# Shaping a minibinder for a Clostridium J domain-containing protein

How does a small helical protein grip a surface that mixes acidic side chains, exposed backbone and nonpolar patches? Polar groups give up water when they are covered and need new partners, while nonpolar groups need a close fit. This is the problem posed by a site on a J domain-containing protein from Clostridium.

The target sequence, which may be one domain of the protein: MKFYEFNNEDYAYYALIGAGTEEEAKEFYEDNVAYIEGSEKDKNPRELEREEAYNNINRYYKIPESMHEYNRDRFNKSIDSEETTLFALDRYLM

The starting minibinder, 94 residues long: SLMEELKELQQKLKEAIQKDEEEAKKTVKEIKELVKEMNGEKVSSQPLSLLYRAVSKSGVLSEETKKEIKDEIREIYGIIKENAKKLVEEAAKN

In silico complex, binder last:
């Protein structure tokens, strides 16, 4: 599983998606977050390593450090499924 | 109230996504026009985000209609965001 970050510099709506390929991540984004349009069509999500993705998730949700080990276990279980997964969603859509 | 009308239209869209393609297309446009009128109220994008995902999963809607409705919902997200920005600006004047 690879990690794809659709950041607000390039996309109107933030998402962090675990997927096998960038194409799968973009399809999942369009099905679950927002249709990619305009200048966004010329952009690509940033591919992250596992540890960076995990750190970004904790920062995004402001997870206290005392919970990081607990959240890591749940994160690792999500990765083991190998299913395309939405790890973070734009706050505006929550 | 406009908020009650919005909730009714969102429920109507939810049902139409599963059974009536033309009603789904009509209802999403009605939601768009209503949200334009709700410029003085805080509106959550979360119900539409859930409906966006429901559109993707519909077994009734054509792929062309799924694309049309998702594009409309993304436009509504923009209107809600703009309306919220104006509310903050108006509050700051006091």
């Amino acid at each position: 599983m690879k990690f794809y970050e659709f950041n607000n510099e390039d996309y109107a709506y933030y998402a962090l998606i675990g997927a096998g390929t960038e194409e799968e991540a973009k399809e999942f984004y369009e099905d679950n977050v927002a249709y990619i349009e305009g200048s966004e069509k010329d952009k690509n999500p940033r591919e992250l390593e596992r540890e960076e993705a995990y750190n970004n998730i904790n920062r995004y949700y402001k997870i206290p450090e005392s919970m990081h080990e607990y959240n890591r276990d749940r994160f690792n279980k999500s990765i083991d499924s190998e299913e395309t997964t939405l790890f973070a969603l734009d706050r505006y859509l929550m | 109230s406009l908020m009650e009308e919005l909730k009714e239209l969102q429920q109507k869209l939810k049902e139409a996504i599963q059974k009536d393609e033309e009603e789904a297309k009509k209802t999403v446009k009605e939601i768009k026009e209503l949200v334009k009128e709700m410029n003085g109220e805080k509106v959550s994008s979360q119900p539409l985000s859930l409906l966006y995902r429901a559109v993707s999963k519909s077994g009734v809607l054509s792929e062309e209609t799924k694309k049309e409705i998702k594009d409309e919902i993304r436009e509504i997200y923009g209107i809600i965001k703009e309306n919220a920005k104006k509310l903050v600006e108006e509050a700051a004047k006091n």

Nothing here is measured in a lab: both the structures and the outcomes are computer predictions.

The binder meets the target with its third and fourth helices. Every replacement is made in the binder, and each variant is built on and compared with the baseline, the best design up to that point.

## Along the target's acidic helix and loop

What does Y52F do in helix 3? The modelled interaction gets much weaker. Binder Tyr52 lies against the target from Glu30 to Ala34 and hydrogen bonds to the backbone of Glu30 and Tyr35. With phenylalanine, the binder has no reliable placement, so there are no new contacts to inspect. Since the ring remains and only the hydroxyl goes, the lost hydrogen bonding is the likely cause.

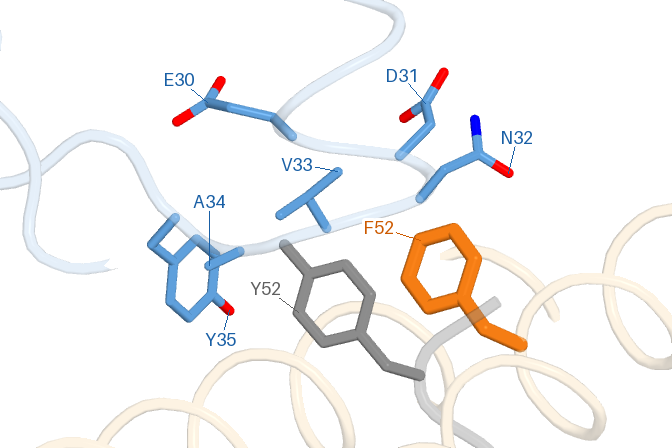
Y52F beside target residues Glu30 to Tyr35, with the old side chain gray, the new one orange and the target's residues blue. Each close-up shows one of several predicted models, with close polar atoms joined by dashes; some don't hold up in repeat predictions, and the text doesn't count them.

How does R53S fare, one position along? Predicted affinity falls sharply. Binder Arg53 rests against target Asn32 and hydrogen bonds to its backbone. The variant's position on the target is uncertain, but serine is probably too short to span the same gap.

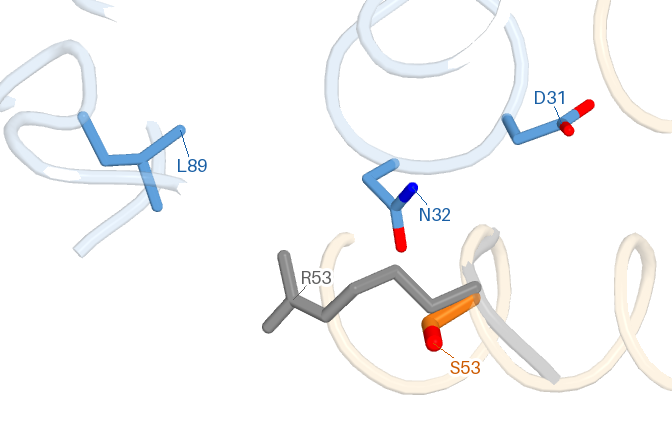
R53S laid onto the baseline pose, near target Asp31, Asn32 and Leu89.

What follows from K67W in helix 4? This variant ranks far worse. Binder Lys67 leans on target Tyr35, whereas tryptophan yields no dependable complex. An aromatic ring might seem a natural partner for tyrosine, but it may be too bulky here, and it removes a positive charge near an acidic surface.

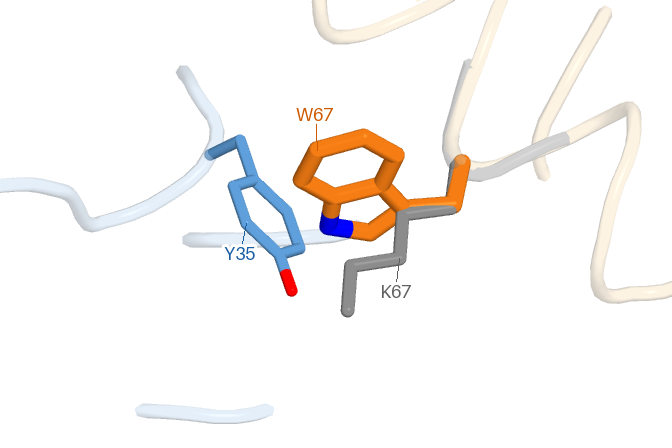
K67W laid onto the baseline pose, next to target Tyr35.

What happens when Y52L and R74Y are combined? The pair is predicted to diminish binding greatly, leaving the bound arrangement unresolved. Besides the Tyr52 ring and hydroxyl, the binder gives up Arg74, which hydrogen bonds to the backbone of target Tyr35 and forms salt bridges with Glu37 and Glu40. This variant alone cannot say how much each loss matters.

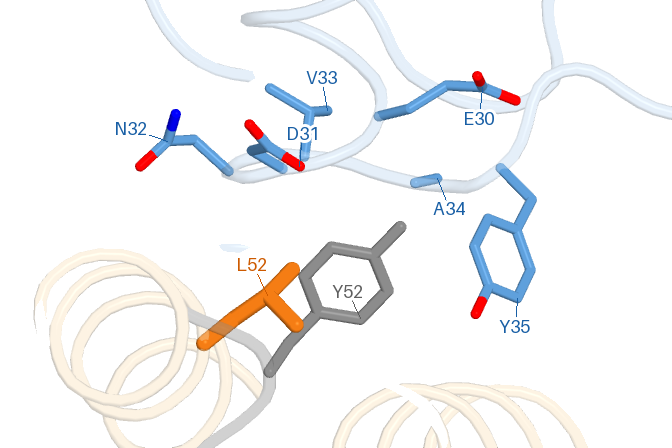
Y52L, one replacement of the pair, beside target Glu30 to Tyr35.

And Y52L by itself? It too ranks far worse, with no trustworthy placement. Leucine is nonpolar, but it has neither a flat ring to lay along the target nor a hydroxyl to offer its backbone. This replacement is enough to produce a large drop, so the effect of R74Y remains unknown.

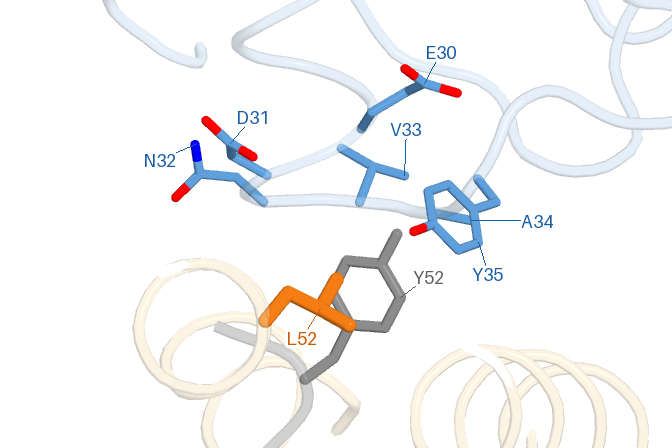
Y52L alone, beside target Glu30 to Tyr35.

## The face of binder helix 3

How does the interface respond to S56E? The modelled interaction weakens greatly. Binder Ser56 sits against target Asp31 and hydrogen bonds to its backbone. No clear complex emerges with glutamate, which plausibly crowds this spot while bringing a negative charge close to target Glu30 and Asp31.

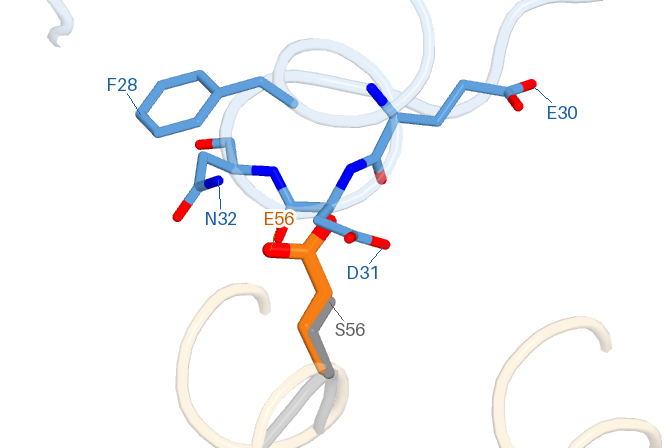
S56E laid onto the baseline pose, near target Phe28, Glu30, Asp31 and Asn32.

Where does Y52Q leave the design? Predicted affinity falls steeply, and the binder's position becomes uncertain. Glutamine can form hydrogen bonds, but it is shorter and more flexible than tyrosine. Reaching the backbone of target Glu30 and Tyr35 appears to take a polar group held at the tip of a rigid ring.

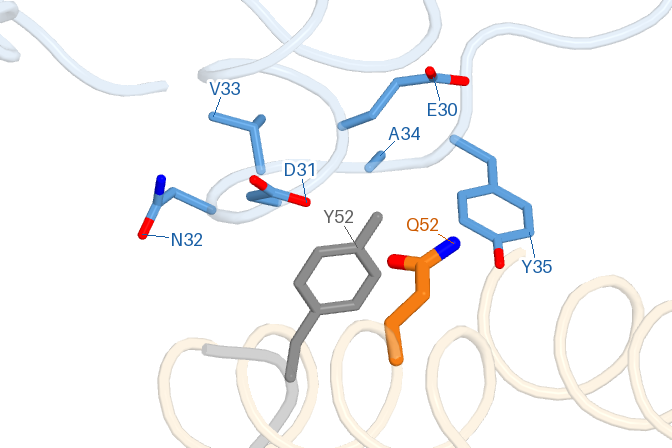
Y52Q beside target Glu30 to Tyr35.

What is the effect of S49L? It is predicted to boost binding, and it joins the baseline. Binder Ser49 touches target Leu93, while leucine reaches both Leu93 and Val33. A larger nonpolar side chain probably fills the space between these hydrophobic residues better.

Contacts shift elsewhere too. Binder Tyr77 gains a hydrogen bond to the backbone of target Val33, and the backbone of binder Gly78 gains one to target Tyr13. Binder Ser45 switches from target Tyr92 to Leu93, and the backbone of binder Lys81 loses its hydrogen bond to Tyr92.

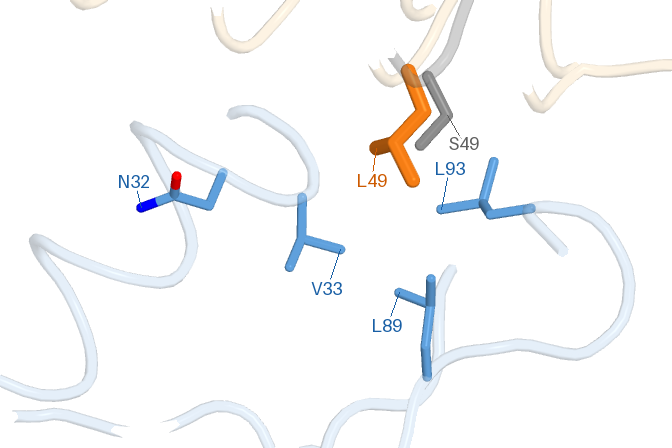
S49L among target Asn32, Val33, Leu89 and Leu93.

## The face of binder helix 4

With Leu49 in place, what does K81Y do? The variant ranks far below the baseline. Binder Lys81 lies against target Tyr92, and with tyrosine there the complex cannot be modelled reliably. A rigid ring may fit poorly where a flexible chain lay, though the old contact alone does not explain so large a drop.

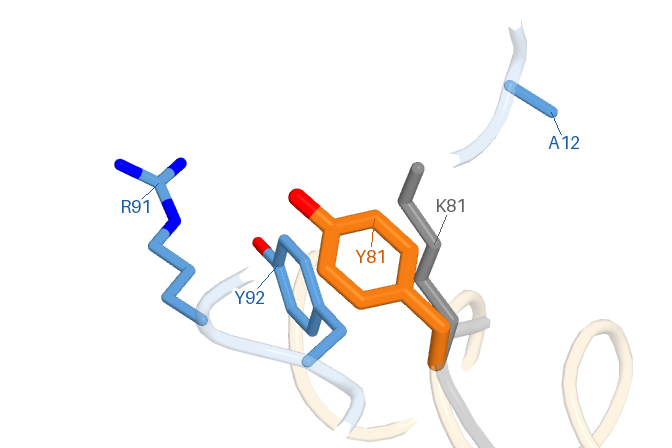
K81Y laid onto the baseline pose, near target Ala12, Arg91 and Tyr92.

How do D71N and Y77L perform together? Predicted affinity falls a long way, and no convincing complex remains. Binder Asp71 is close to the like charge of target Glu37, so neutralizing it looks harmless. Binder Tyr77, however, touches target Tyr13 and Leu93 and hydrogen bonds to the Val33 backbone, a bond that a leucine side chain cannot make. Y77L is the likelier cause, but neither replacement is tested alone.

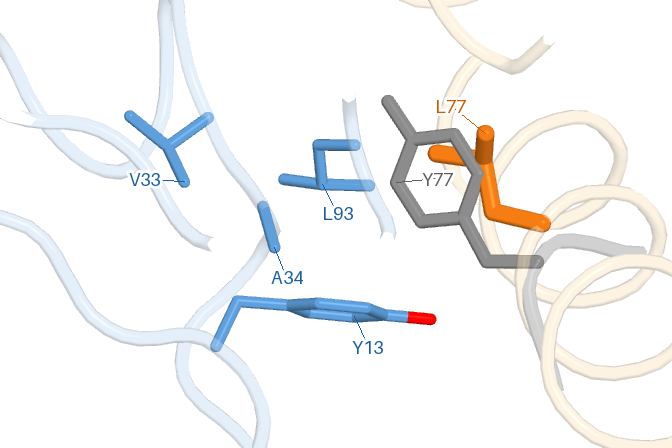
Y77L, one replacement of the pair, among target Tyr13, Val33, Ala34 and Leu93.

What comes of K70L? The modelled interaction gets far weaker. In the baseline, binder Lys70 forms a salt bridge with target Asp31 and brushes against Tyr35. The variant's contacts cannot be read, but leucine offers hydrocarbon without charge, which suggests that the salt bridge matters.

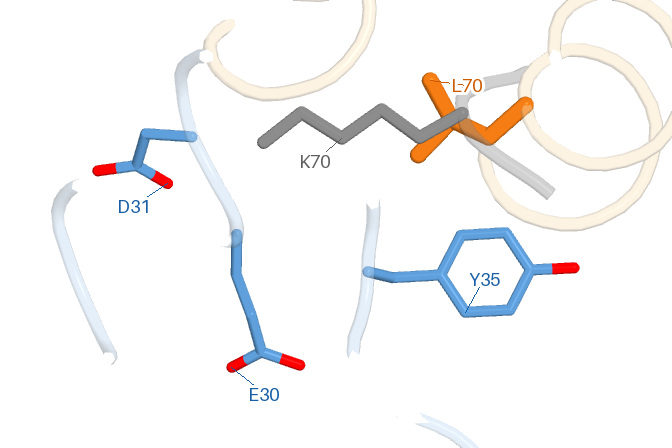
K70L near target Glu30, Asp31 and Tyr35.

What if Y52A accompanies R74Y? This combination is predicted to diminish binding severely, and it has no settled placement. Alanine removes nearly all of the binder's Tyr52 side chain, while tyrosine at 74 cannot keep the baseline's salt bridge to target Glu40. Given the earlier variants, the change at 52 could account for the drop by itself.

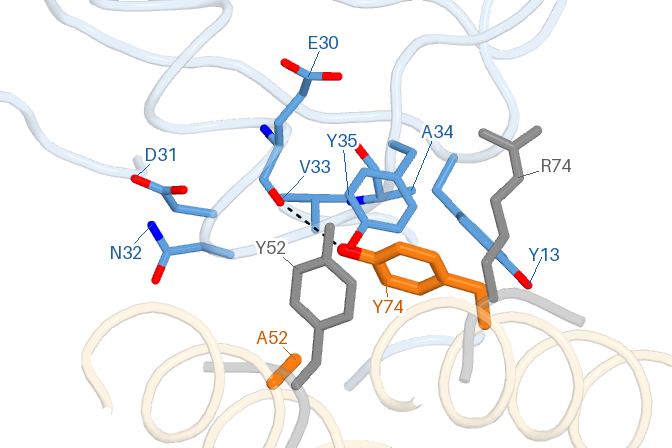
R74Y and Y52A with target Tyr13 and Glu30 to Tyr35.

## The rim and centre of the interface

How does the design fare with Q46Y and V88E? Predicted affinity rises, and both replacements are carried forward. Binder Tyr46 contacts target Met94 as glutamine did, perhaps offering the methionine a broader nonpolar face. Binder Val88 has no consistent contact with the target, whereas Glu88 hydrogen bonds to target Tyr92.

In addition, binder Arg74 now touches target Tyr13, and binder Lys81 hydrogen bonds to the backbone of target Ala12. The gain belongs to the pair, since no variant separates them.

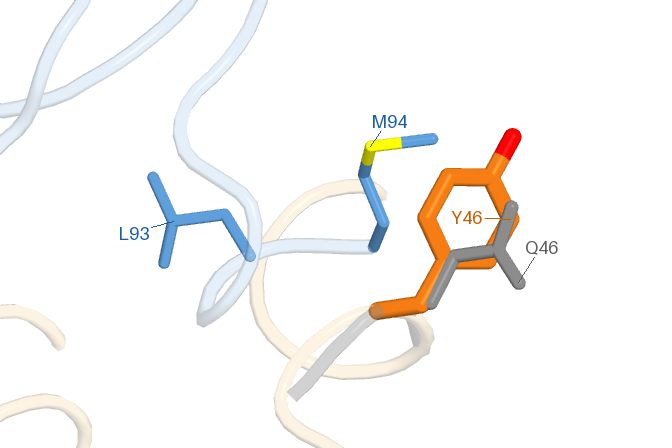
Q46Y, one replacement of the pair, beside target Leu93 and Met94.

On this baseline, what do Y52L and R74F do? The variant ranks far worse and cannot be placed with confidence. Phenylalanine might still lean on target Tyr13, but it cannot reproduce the salt bridges from binder Arg74 to target Glu37 and Glu40. Because Y52L alone is so damaging in the starting design, the cost of R74F stays open.

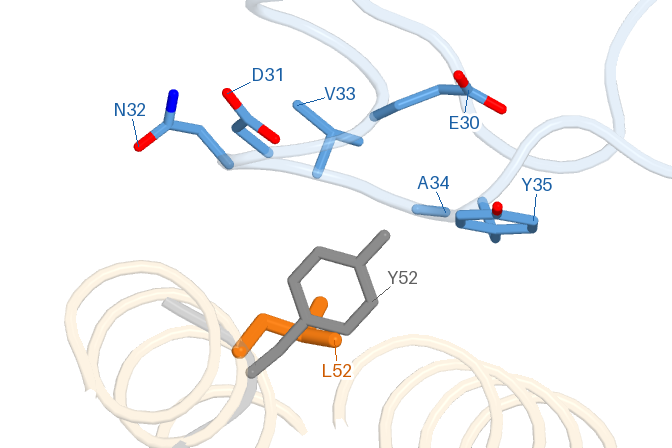
Y52L laid onto the baseline pose, beside target Glu30 to Tyr35.

What does R53M change? The modelled interaction becomes much weaker, with no dependable bound structure. Methionine keeps much of arginine's length but lacks its charge and cannot donate a hydrogen bond to the backbone of target Asn32. Taken with R53S, this suggests that the position needs arginine's polar tip as well as its reach.

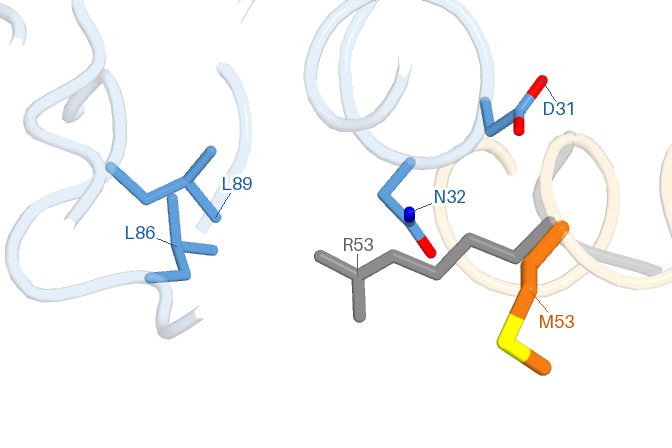
R53M laid onto the baseline pose, near target Asp31, Asn32, Leu86 and Leu89.

How does S56Y compare with the baseline? Predicted affinity drops sharply, and the binder's placement is again unclear. Tyrosine has a hydroxyl, but holds it much farther out than the serine that bonds to the backbone of target Asp31. Since glutamate also fares badly here, limited room is a plausible common explanation.

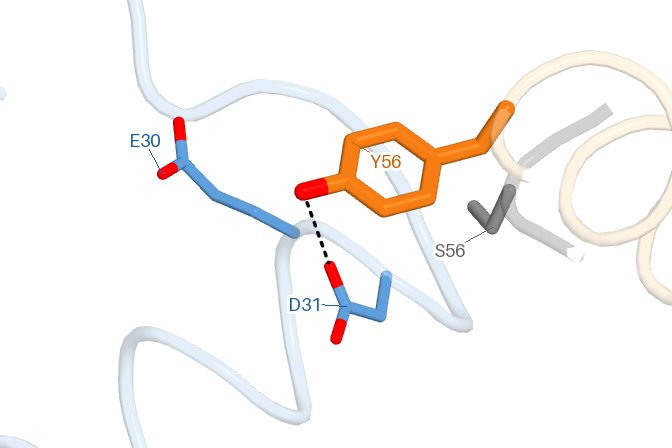
S56Y beside target Glu30 and Asp31.

What results from D71K? The modelled interaction gets stronger, and the replacement is kept. Binder Asp71 only grazes target Tyr35, while lysine's longer chain settles against it. Reversing the charge may also suit the acidic surroundings, including target Glu37, although Lys71 forms no salt bridge in the model. Binder Lys81 also gains contact with target Tyr13.

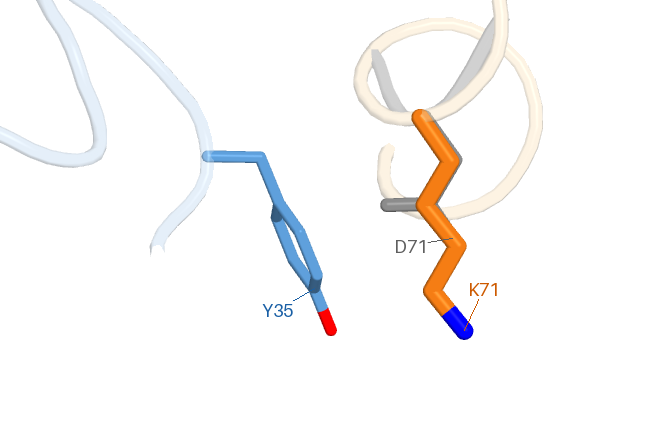
D71K next to target Tyr35.

## The whole interface

The best design overall carries S49L, Q46Y, V88E and D71K. It ranks far better than the start, and its interface is predicted with confidence.

Its sequence: SLMEELKELQQKLKEAIQKDEEEAKKTVKEIKELVKEMNGEKVSSYPLLLLYRAVSKSGVLSEETKKEIKKEIREIYGIIKENAKKLEEEAAKN

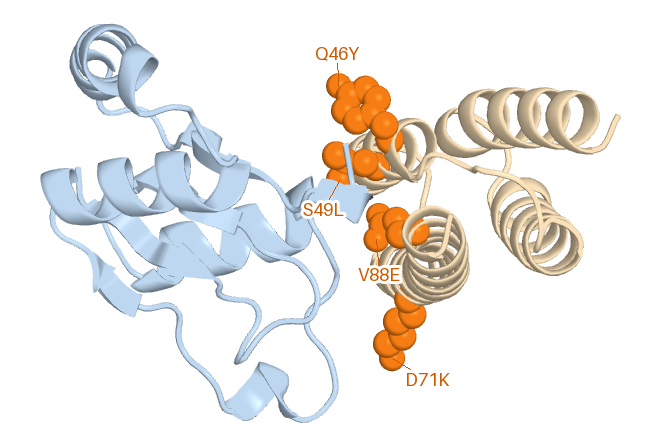
The final complex, with the target pale blue, the binder pale orange and the side chains that differ from the start as orange spheres.

The predictions favor a binder that hydrogen bonds to the target's backbone between Glu30 and Tyr35. That calls for tyrosine at binder position 52, with both ring and hydroxyl, a long arginine at 53 and a small serine at 56. Binder Tyr77 appears to serve the same purpose, though it is only tested in a pair.

Around this centre, they favor lysines at binder positions 67, 70 and 71, which lie against target Tyr35 and bring positive charge to an acidic surface. Binder Arg74 fits this pattern through its salt bridges, although no variant isolates it. Binder position 49 prefers leucine to serine, facing target Val33. At the rim, binder Tyr46 and Glu88 are favored together, the first against target Met94 and the second bonded to target Tyr92 and, in the final model, paired with Arg91.

The changes to avoid, by these predictions, are removing the hydrogen bonding groups at binder positions 52 and 53, enlarging 56, neutralizing 70 with a hydrophobic side chain, and putting bulky aromatic rings in place of the lysines at 67 and 81.